Client: My target is acetolactate synthase from Rhodobacterales, possibly just one domain of it. How does my 93-residue minibinder sit on it?

Target: MRGWGCAFAVLSLVSTHVVAEASLPVPSGQPIYLDNVLLDENPGELWLRFRFVAPNIGQTVGRVGYDVSAVDMDHLCKTLAVPYVAQRELMPARVVISLSDTAVAFGESAPGVTQFFEAYRLENADCIWEEF

Starting design: MRRGRRNRRIDLREGFGYVREFRRFLKEKIREFRRRHGRSEEIDEKIRKMYRKLLQEMSSLPLARPTVSLSKVLETRERAKRRFEEFLRRLAQ

The predicted pose of the binder on its target:
Amino acid sequence: MRGWGCAFAVLSLVSTHVVAEASLPVPSGQPIYLDNVLLDENPGELWLRFRFVAPNIGQTVGRVGYDVSAVDMDHLCKTLAVPYVAQRELMPARVVISLSDTAVAFGESAPGVTQFFEAYRLENADCIWEEF
Amino acid sequence: MRRGRRNRRIDLREGFGYVREFRRFLKEKIREFRRRHGRSEEIDEKIRKMYRKLLQEMSSLPLARPTVSLSKVLETRERAKRRFEEFLRRLAQ
């Protein structure tokens, strides 16, 4: 007669939220992280907003300025936004790439935060700078 | 000089209207500059970079928020016009 009890140990699955996003590769080599992607129909057509944090952007000496960052934003549109749109079969009228030195919610006042914005039209899997 | 109500907020459509007016100003100034001083590849590249930079600064206002202060748009536009005129003046020297 062998009796042996099976003790069911409840394995507590600890959800580890690993925010281990490596910075996105861009021509300048500056650190850039995706904050979120916003599908914005408020302008009356679909605008797709790719919002990034770039902690080193700024207007002062030692910071990454707009001229350098514009090249990085063009790159992000071509390498990240174009595939994203294609994979989801979206037809946005505009793509907006934004960089901010710290996270900012869309539509909120952000005094003291550096932000750069670029708008594009997508044509033939390419990003055409939108000057409006 | 004050224009309209200082606290008035404008939406995206009206905001981009001011951006297009500013773009028209820039293009007019570029045409005048080229008429007076001619063209070169080096000068055209400098003008193109400044044009994109200032136009981005203006468009960032309606791009950043669903509404913006009209006074901020007007103030930013006037400052950007002066910066572009000064840029062209230095470029001519």
């Amino acid at each position: 007669m062998r009796g042996w009890g099976c003790a069911f140990a409840v394995l507590s699955l600890v959800s580890t939220h690993v925010v281990a996003e490596a910075s996105l590769p861009v021509p300048s080599g500056q650190p850039i992280y995706l904050d979120n992607v916003l599908l914005d129909e408020n302008p009356g057509e679909l605008w797709l907003r790719f919002r990034f944090v770039a902690p080193n952007i700024g207007q002062t000496v030692g910071r990454v300025g707009y001229d350098v960052s514009a090249v990085d934003m063009d790159h992000l549109c071509k390498t990240l936004a174009v595939p994203y749109v294609a994979q989801r079969e979206l037809m946005p009228a505009r793509v907006v790439i934004s960089l901010s030195d710290t996270a900012v919610a869309f539509g909120e006042s952000a005094p003291g935060v550096t932000q750069f914005f670029e708008a594009y039209r997508l044509e033939n899997a390419d990003c055409i700078w939108e000057e409006f | 000089m004050r224009r309209g109500r200082r606290n008035r907020r404008i939406d995206l459509r009206e905001g981009f209207g001011y951006v297009r007016e500013f773009r028209r100003f820039l293009k007019e100034k570029i045409r005048e500059f080229r008429r007076r001083h001619g063209r070169s590849e080096e000068i055209d590249e400098k003008i193109r970079k400044m044009y994109r930079k200032l136009l981005q600064e203006m468009s960032s206002l309606p791009l950043a928020r669903p509404t913006v202060s009209l006074s901020k748009v007007l103030e930013t536009r006037e400052r950007a016009k002066r910066r572009f005129e000064e840029f062209l003046r230095r470029l001519a020297q």

Consultant: The binder's second helix lies against the target's Pro43, Trp47 and C-terminal end. Its third helix runs across the target's Trp129, Tyr66 and Phe117, and the following loop reaches target Phe106. Every structure and binding outcome here is computed, with nothing measured.

Client: What about R52K/Q56N? Binder Arg52 forms salt bridges with target Asp74 and Glu118, hydrogen-bonds to Tyr66 and rests on Trp129. Binder Gln56 touches Tyr66 and bonds to Phe117's backbone.

Consultant: This candidate is predicted to bind far worse, with no reliable pose. Lysine keeps the charge but lacks arginine's branched tip, and asparagine is shorter than glutamine, so either might miss its partners.

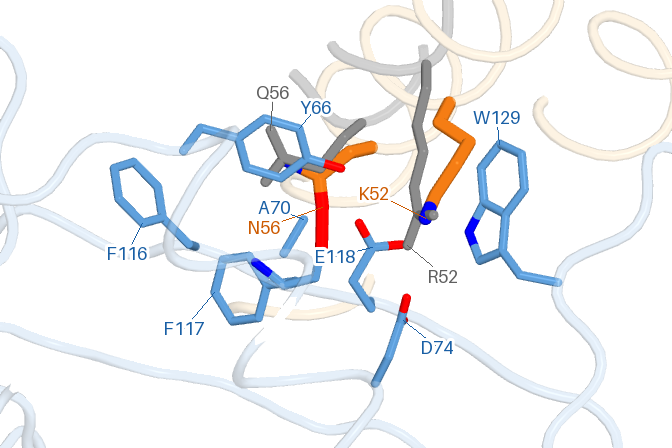
R52K/Q56N near target Tyr66, Asp74 and Glu118, with old side chains gray, new ones orange and target residues blue. In every panel, a dashed line is a polar contact in that particular model; the text goes by what most predictions agree on, which may be fewer bonds.

Client: And F16L/S59T/R65S? Phe16 contacts target Trp47 and Phe132, Ser59 has no lasting partner, and Arg65 meets target Gly107 and Ser109.

Consultant: It is predicted to bind better and becomes the current lead. Leu16 and Thr59 both touch target Phe132, Ser65 keeps Gly107, and binder Ala64 gains a backbone hydrogen bond with Gly107. Threonine's extra methyl and a less bulky loop may help, though neither is isolated.

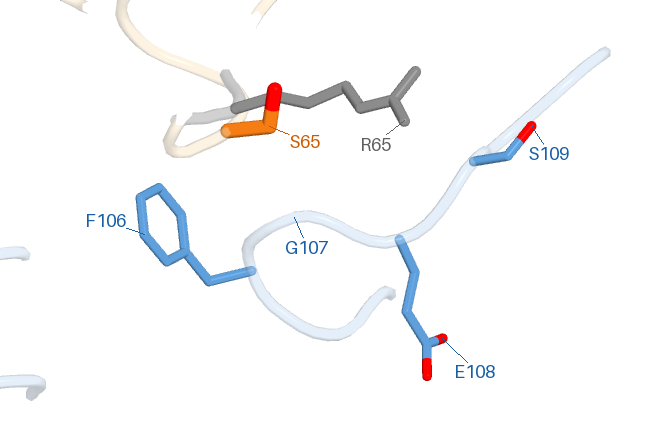
R65S beside target Gly107 and Ser109.

Client: How does L12F/Q56E/P66V fare? Leu12 sits against target Pro43 and Trp47, Gln56 against Tyr66 and Phe117, and binder Pro66 against Phe106.

Consultant: Predicted binding is much worse, and no placement is trustworthy. Glutamate cannot donate glutamine's hydrogen bond and brings negative charge near target Glu118, though the other mutations could also matter.

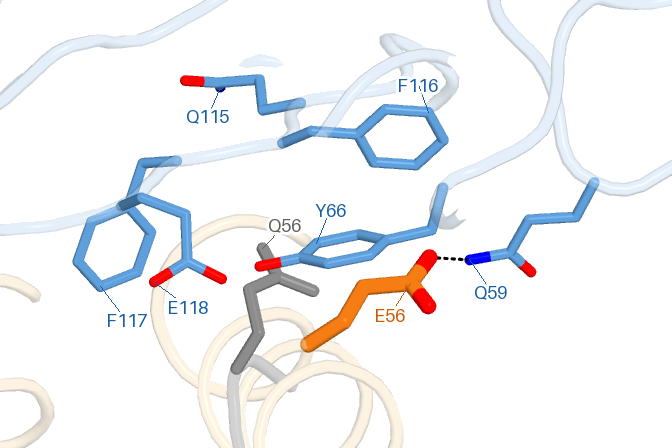
Q56E near target Tyr66, Phe117 and Glu118.

Client: Take R13L/R52P/S65H. Arg13 has no regular partner, Arg52 pairs with the target's Asp74 and Glu118, and Ser65 touches its Gly107.

Consultant: That is predicted to bind far worse, without a dependable pose. Proline cannot form those salt bridges and probably disrupts the helix too.

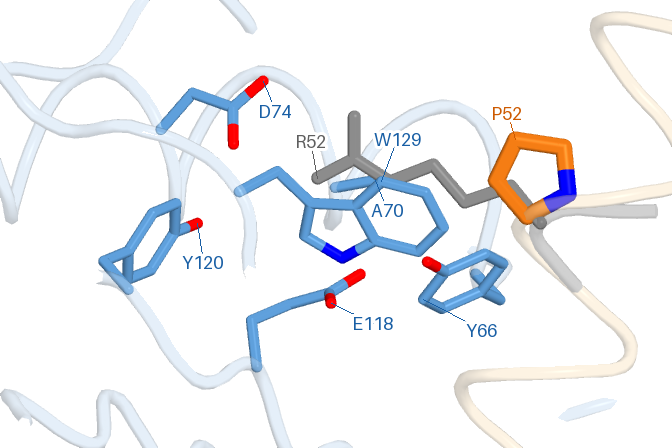
R52P overlaid on the lead's pose, near target Asp74 and Glu118.

Client: What of L12V/R52M/A64R? Leu12 touches target Pro43 and Trp47, Arg52 holds the acidic pair, and Ala64 meets Phe117 and Gly107.

Consultant: The complex becomes uncertain and is predicted to bind much worse. Methionine offers length without charge, while arginine may crowd the space alanine occupied.

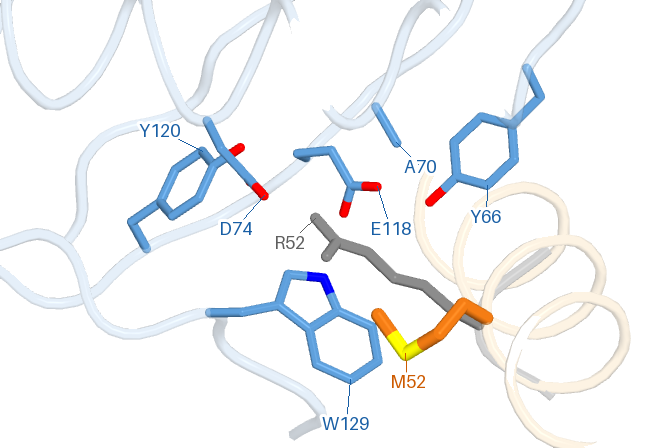
R52M overlaid on the lead's pose, near target Asp74, Glu118 and Trp129.

Client: Consider R52G/K53Q/A64V. Arg52 and Lys53 both contact target Tyr66, and Ala64 lies against target Phe117.

Consultant: Expect far worse binding, with no convincing pose. Glycine removes the side chain that reached the target's acids, and both glycine and valine are poorer helix formers than the residues they replace.

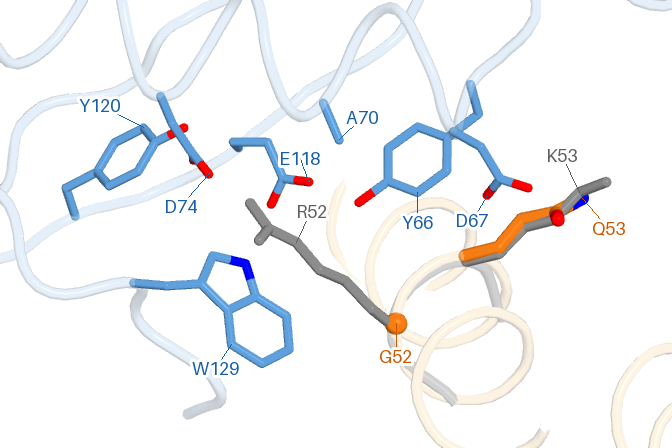
R52G/K53Q overlaid on the lead's pose, near target Tyr66 and Asp74.

Client: And R52H/A64G, replacing the partner of target Asp74 and Glu118 and the partner of target Phe117 and Gly107?

Consultant: This pair is predicted to bind much worse, and its placement is unclear. Histidine is shorter than arginine and mostly neutral, while glycine may loosen the helix end.

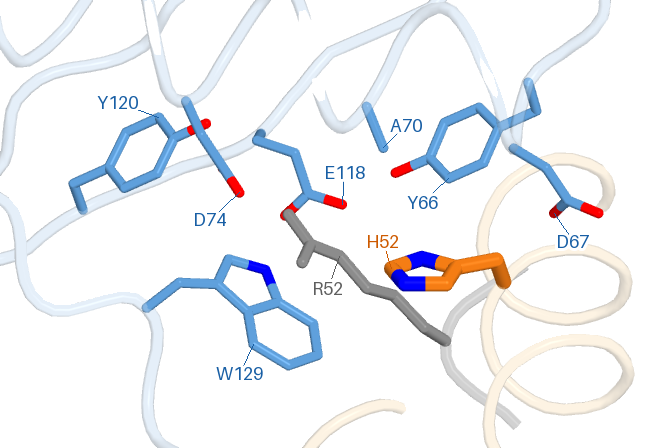
R52H near target Tyr66, Asp74 and Glu118.

Client: How about L12N/Q56K? Leu12 covers target Pro43 and Trp47, and Gln56 bonds to target Phe117's backbone.

Consultant: The prediction is for far worse binding, with no settled pose. Asparagine puts a polar group on a hydrophobic patch, and lysine may fit poorly beside target Tyr66.

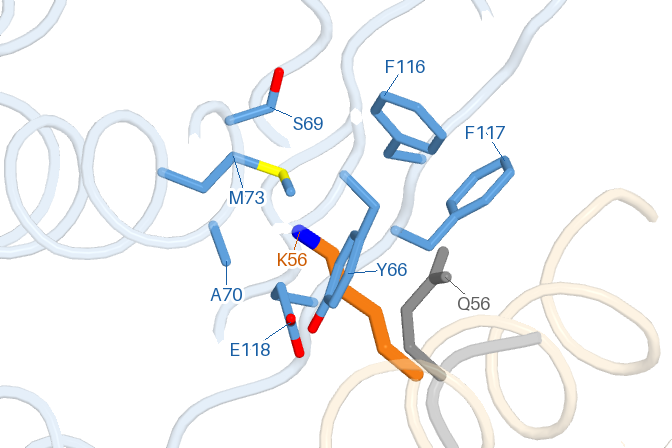
Q56K overlaid on the lead's pose, near target Tyr66 and Phe117.

Client: Then Y51Q/R52Y? Both original residues touch target Trp129, with Tyr51 also bonding to Glu131 and Arg52 to the acidic pair.

Consultant: It is predicted to bind much worse, and no reliable complex emerges. Moving the aromatic ring along one position presumably cannot replace both the original packing and the positive charge.

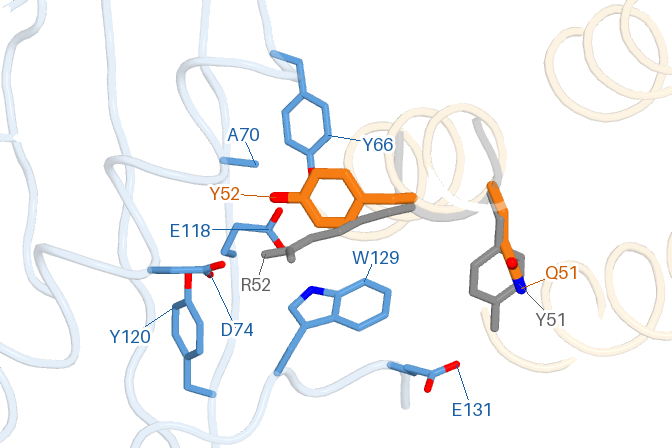
Y51Q/R52Y overlaid on the lead's pose, near target Glu118, Trp129 and Glu131.

Client: What happens with K29R/A64R/S65E? Lys29 has no consistent contact, Ala64 and Ser65 meet target Gly107, and Ala64 also touches Phe117.

Consultant: Modelled binding is far worse and the pose is doubtful, even with binder Arg52 intact. Two long, charged side chains may not fit where the binder's backbone approaches the target's loop.

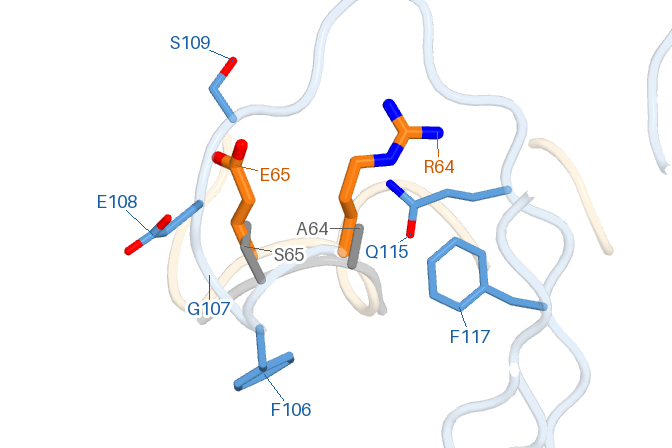
A64R/S65E near target Phe106, Gly107 and Phe117.

Client: And R52N/Q56A/L63Y? Arg52 and Gln56 contact target Tyr66. Leu63 nestles against target Trp47 and Phe117, its backbone bonding to Arg49.

Consultant: With no credible pose, it is predicted to bind much worse. The salt bridges and a hydrogen-bonding side chain are removed together, and tyrosine may overfill leucine's site.

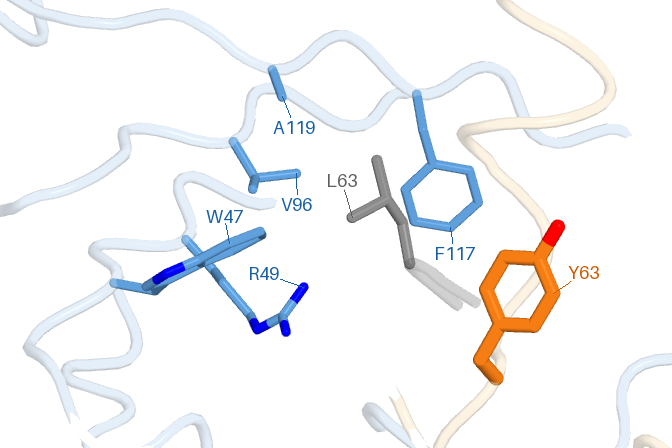
L63Y overlaid on the lead's pose, near target Trp47, Val96 and Phe117.

Client: What about L63F/A64R, at the neighbors that share target Phe117?

Consultant: This too is predicted to bind far worse, with its position unresolved. Phenylalanine stays hydrophobic, so bulk is a plausible problem, but A64R could be responsible by itself.

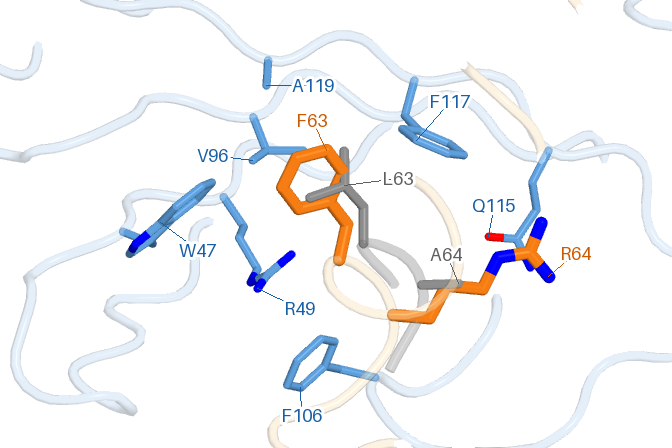
L63F/A64R near target Trp47, Phe106 and Phe117.

Client: How does L26M/Q56S do? Leu26 has no lasting target contact, and Gln56 touches target Tyr66 and bonds to Phe117's backbone.

Consultant: The candidate is predicted to bind better, so it is now the current lead. Ser56 hydrogen-bonds to target Tyr66 and Glu118, although binder Lys27 loses its salt bridge with Glu131. A small hydroxyl may suit this spot, and none of the earlier replacements offered one. Met26 still has no target partner, but an indirect contribution is possible.

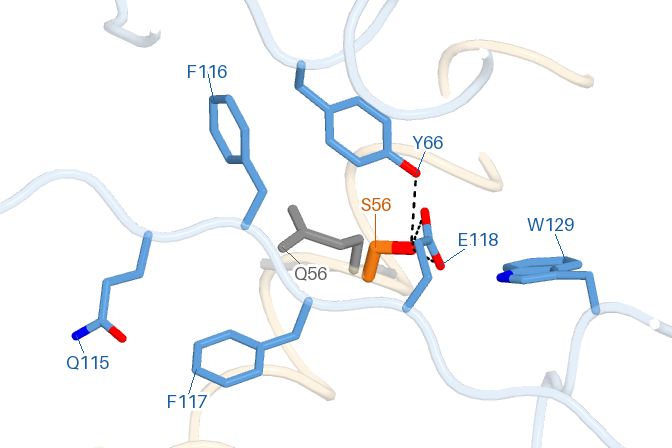
Q56S near target Tyr66, Phe117 and Glu118.

Client: And R31E/K49M/S60G? Binder Arg31 and Lys49 have no regular partners, while Ser60 touches target Phe117.

Consultant: Predicted binding is about the same, and the current lead stays. Glu31 makes no lasting contact, Met49 reaches target Asp67, and Gly60 only grazes Phe117. The gain and loss may cancel, or both may be minor.

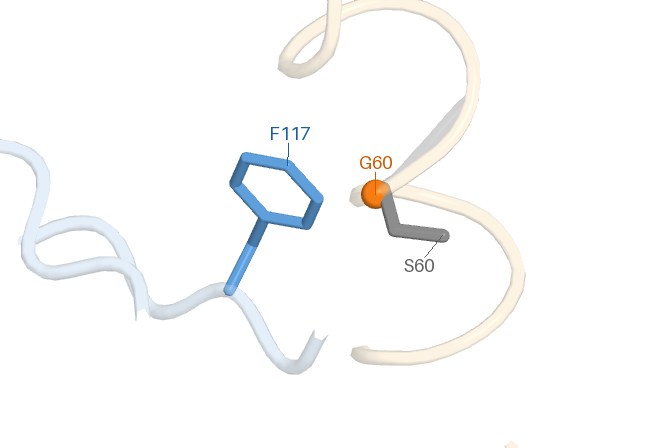
S60G beside target Phe117.

Client: What of R90E/A92G, in the binder's fourth helix, where neither residue engages the target?

Consultant: It is predicted to bind about as well, leaving the lead in place. Both positions remain off the interface, which probably explains why even a charge reversal is tolerated.

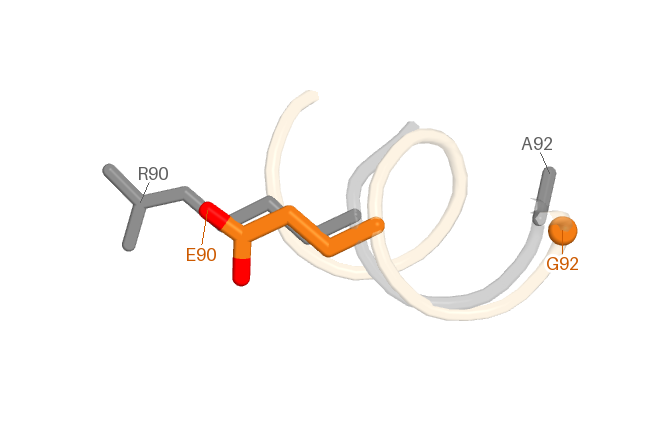
R90E/A92G, with no target residue close enough to draw.

Client: Take L55M/L63E/A64G. Leu55 contacts target Trp129 and Glu131, Leu63 now meets Trp47, Val96 and Phe117, and Ala64 meets Phe117 and Gly107.

Consultant: Binding is predicted to be much worse, with no dependable arrangement. Placing glutamate among hydrophobic residues is probably costly, and glycine removes the neighboring methyl contact.

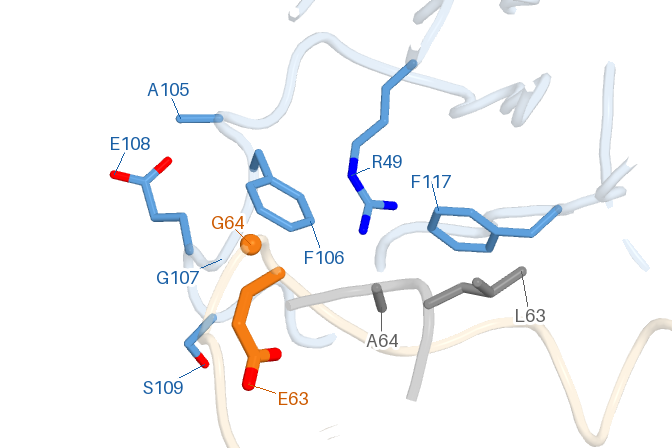
L63E/A64G overlaid on the lead's pose, near target Arg49, Gly107 and Phe117.

Client: How about K27F/P66L? Lys27 only brushes target Glu131, and binder Pro66 rests on target Phe106.

Consultant: That is predicted to bind far worse. Both new residues keep those contacts, but the binder shifts: Leu12 leaves target Pro43, Leu63 leaves Val96, and Arg23 loses its bond to Phe132's backbone. Proline's rigidity may have helped set the pose, although K27F could contribute.

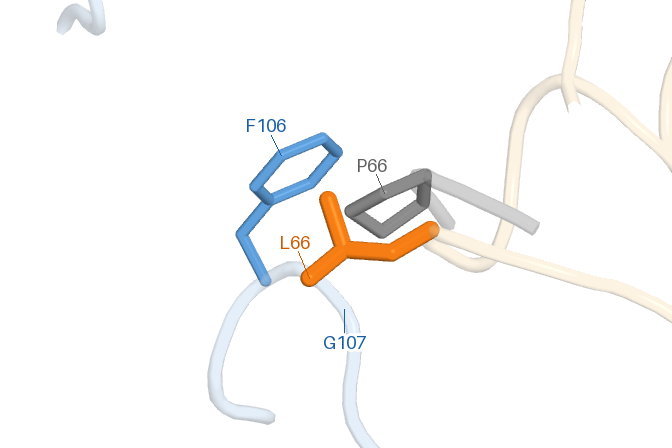
P66L beside target Phe106 and Gly107.

Client: And R20Q/S60Q/L63V? Arg20 touches target Phe132, Ser60 touches Phe117, and Leu63 spans Trp47, Val96 and Phe117.

Consultant: Much worse binding is predicted. Yet Gln20 and Gln60 bond to the backbones of target Phe132 and Gln115 respectively, and binder Lys27 regains its salt bridge. The shorter Val63 no longer reaches Phe117, suggesting that added polar contacts may not repay lost hydrophobic packing.

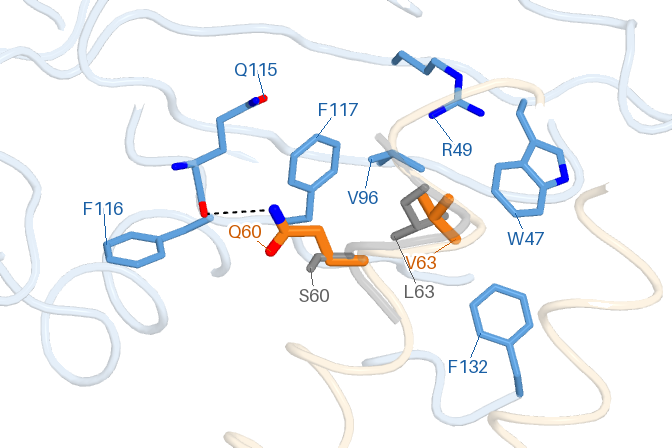
S60Q/L63V near target Trp47, Val96, Gln115 and Phe117.

Client: What about R2S/S71G, in the first and fourth helices, both without regular target contacts?

Consultant: Predicted binding is essentially unchanged, probably because neither replacement engages the target either. The current lead stays.

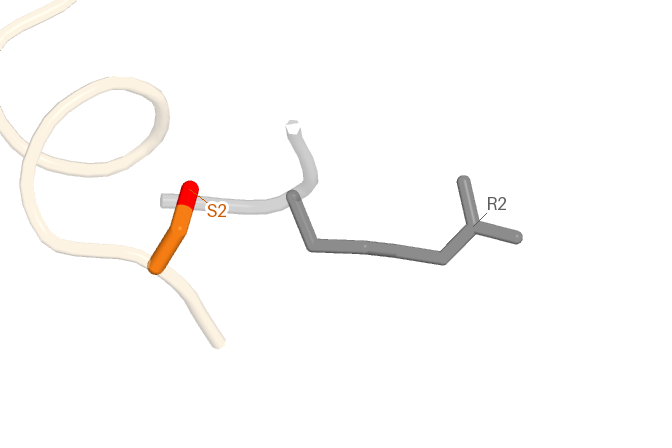
R2S with the earlier binder overlaid on the new pose, and no target residue close enough to draw.

Client: Which design comes out best overall?

Consultant: The one carrying F16L/L26M/Q56S/S59T/R65S, which is predicted to bind far better than the start, with a confidently modelled interface.

Final design: MRRGRRNRRIDLREGLGYVREFRRFMKEKIREFRRRHGRSEEIDEKIRKMYRKLLSEMTSLPLASPTVSLSKVLETRERAKRRFEEFLRRLAQ

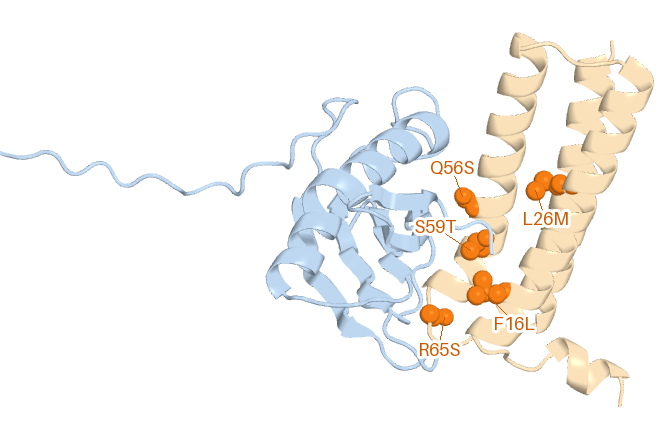
The final complex, with the target pale blue, the binder pale orange and the side chains that differ from the start as orange spheres.

Client: So what does this target want from a binder?

Consultant: Mutations always came in groups, so individual preferences are inferences. The predictions favor binder Arg52 reaching target Asp74 and Glu118, with Ser56 hydrogen-bonding to Tyr66 and Glu118. They favor leucine at binder position 63, fitted against target Trp47, Val96 and Phe117, followed by small Ala64 and Ser65 at Gly107 and rigid Pro66 at Phe106.

Around that core, the favored design has Leu12 on target Pro43 and Trp47, Tyr51 and Leu55 on Trp129, and Leu16, Arg20, Arg23 and Thr59 around Phe132.

The predictions argue against replacing binder Leu12, Arg52, Leu63 or Ala64, since every candidate that did so is predicted to bind far worse. In particular, avoid losing the arginine's reach and charge, resizing or charging Leu63, and crowding the helix end. Positions away from the interface appear to offer the most freedom.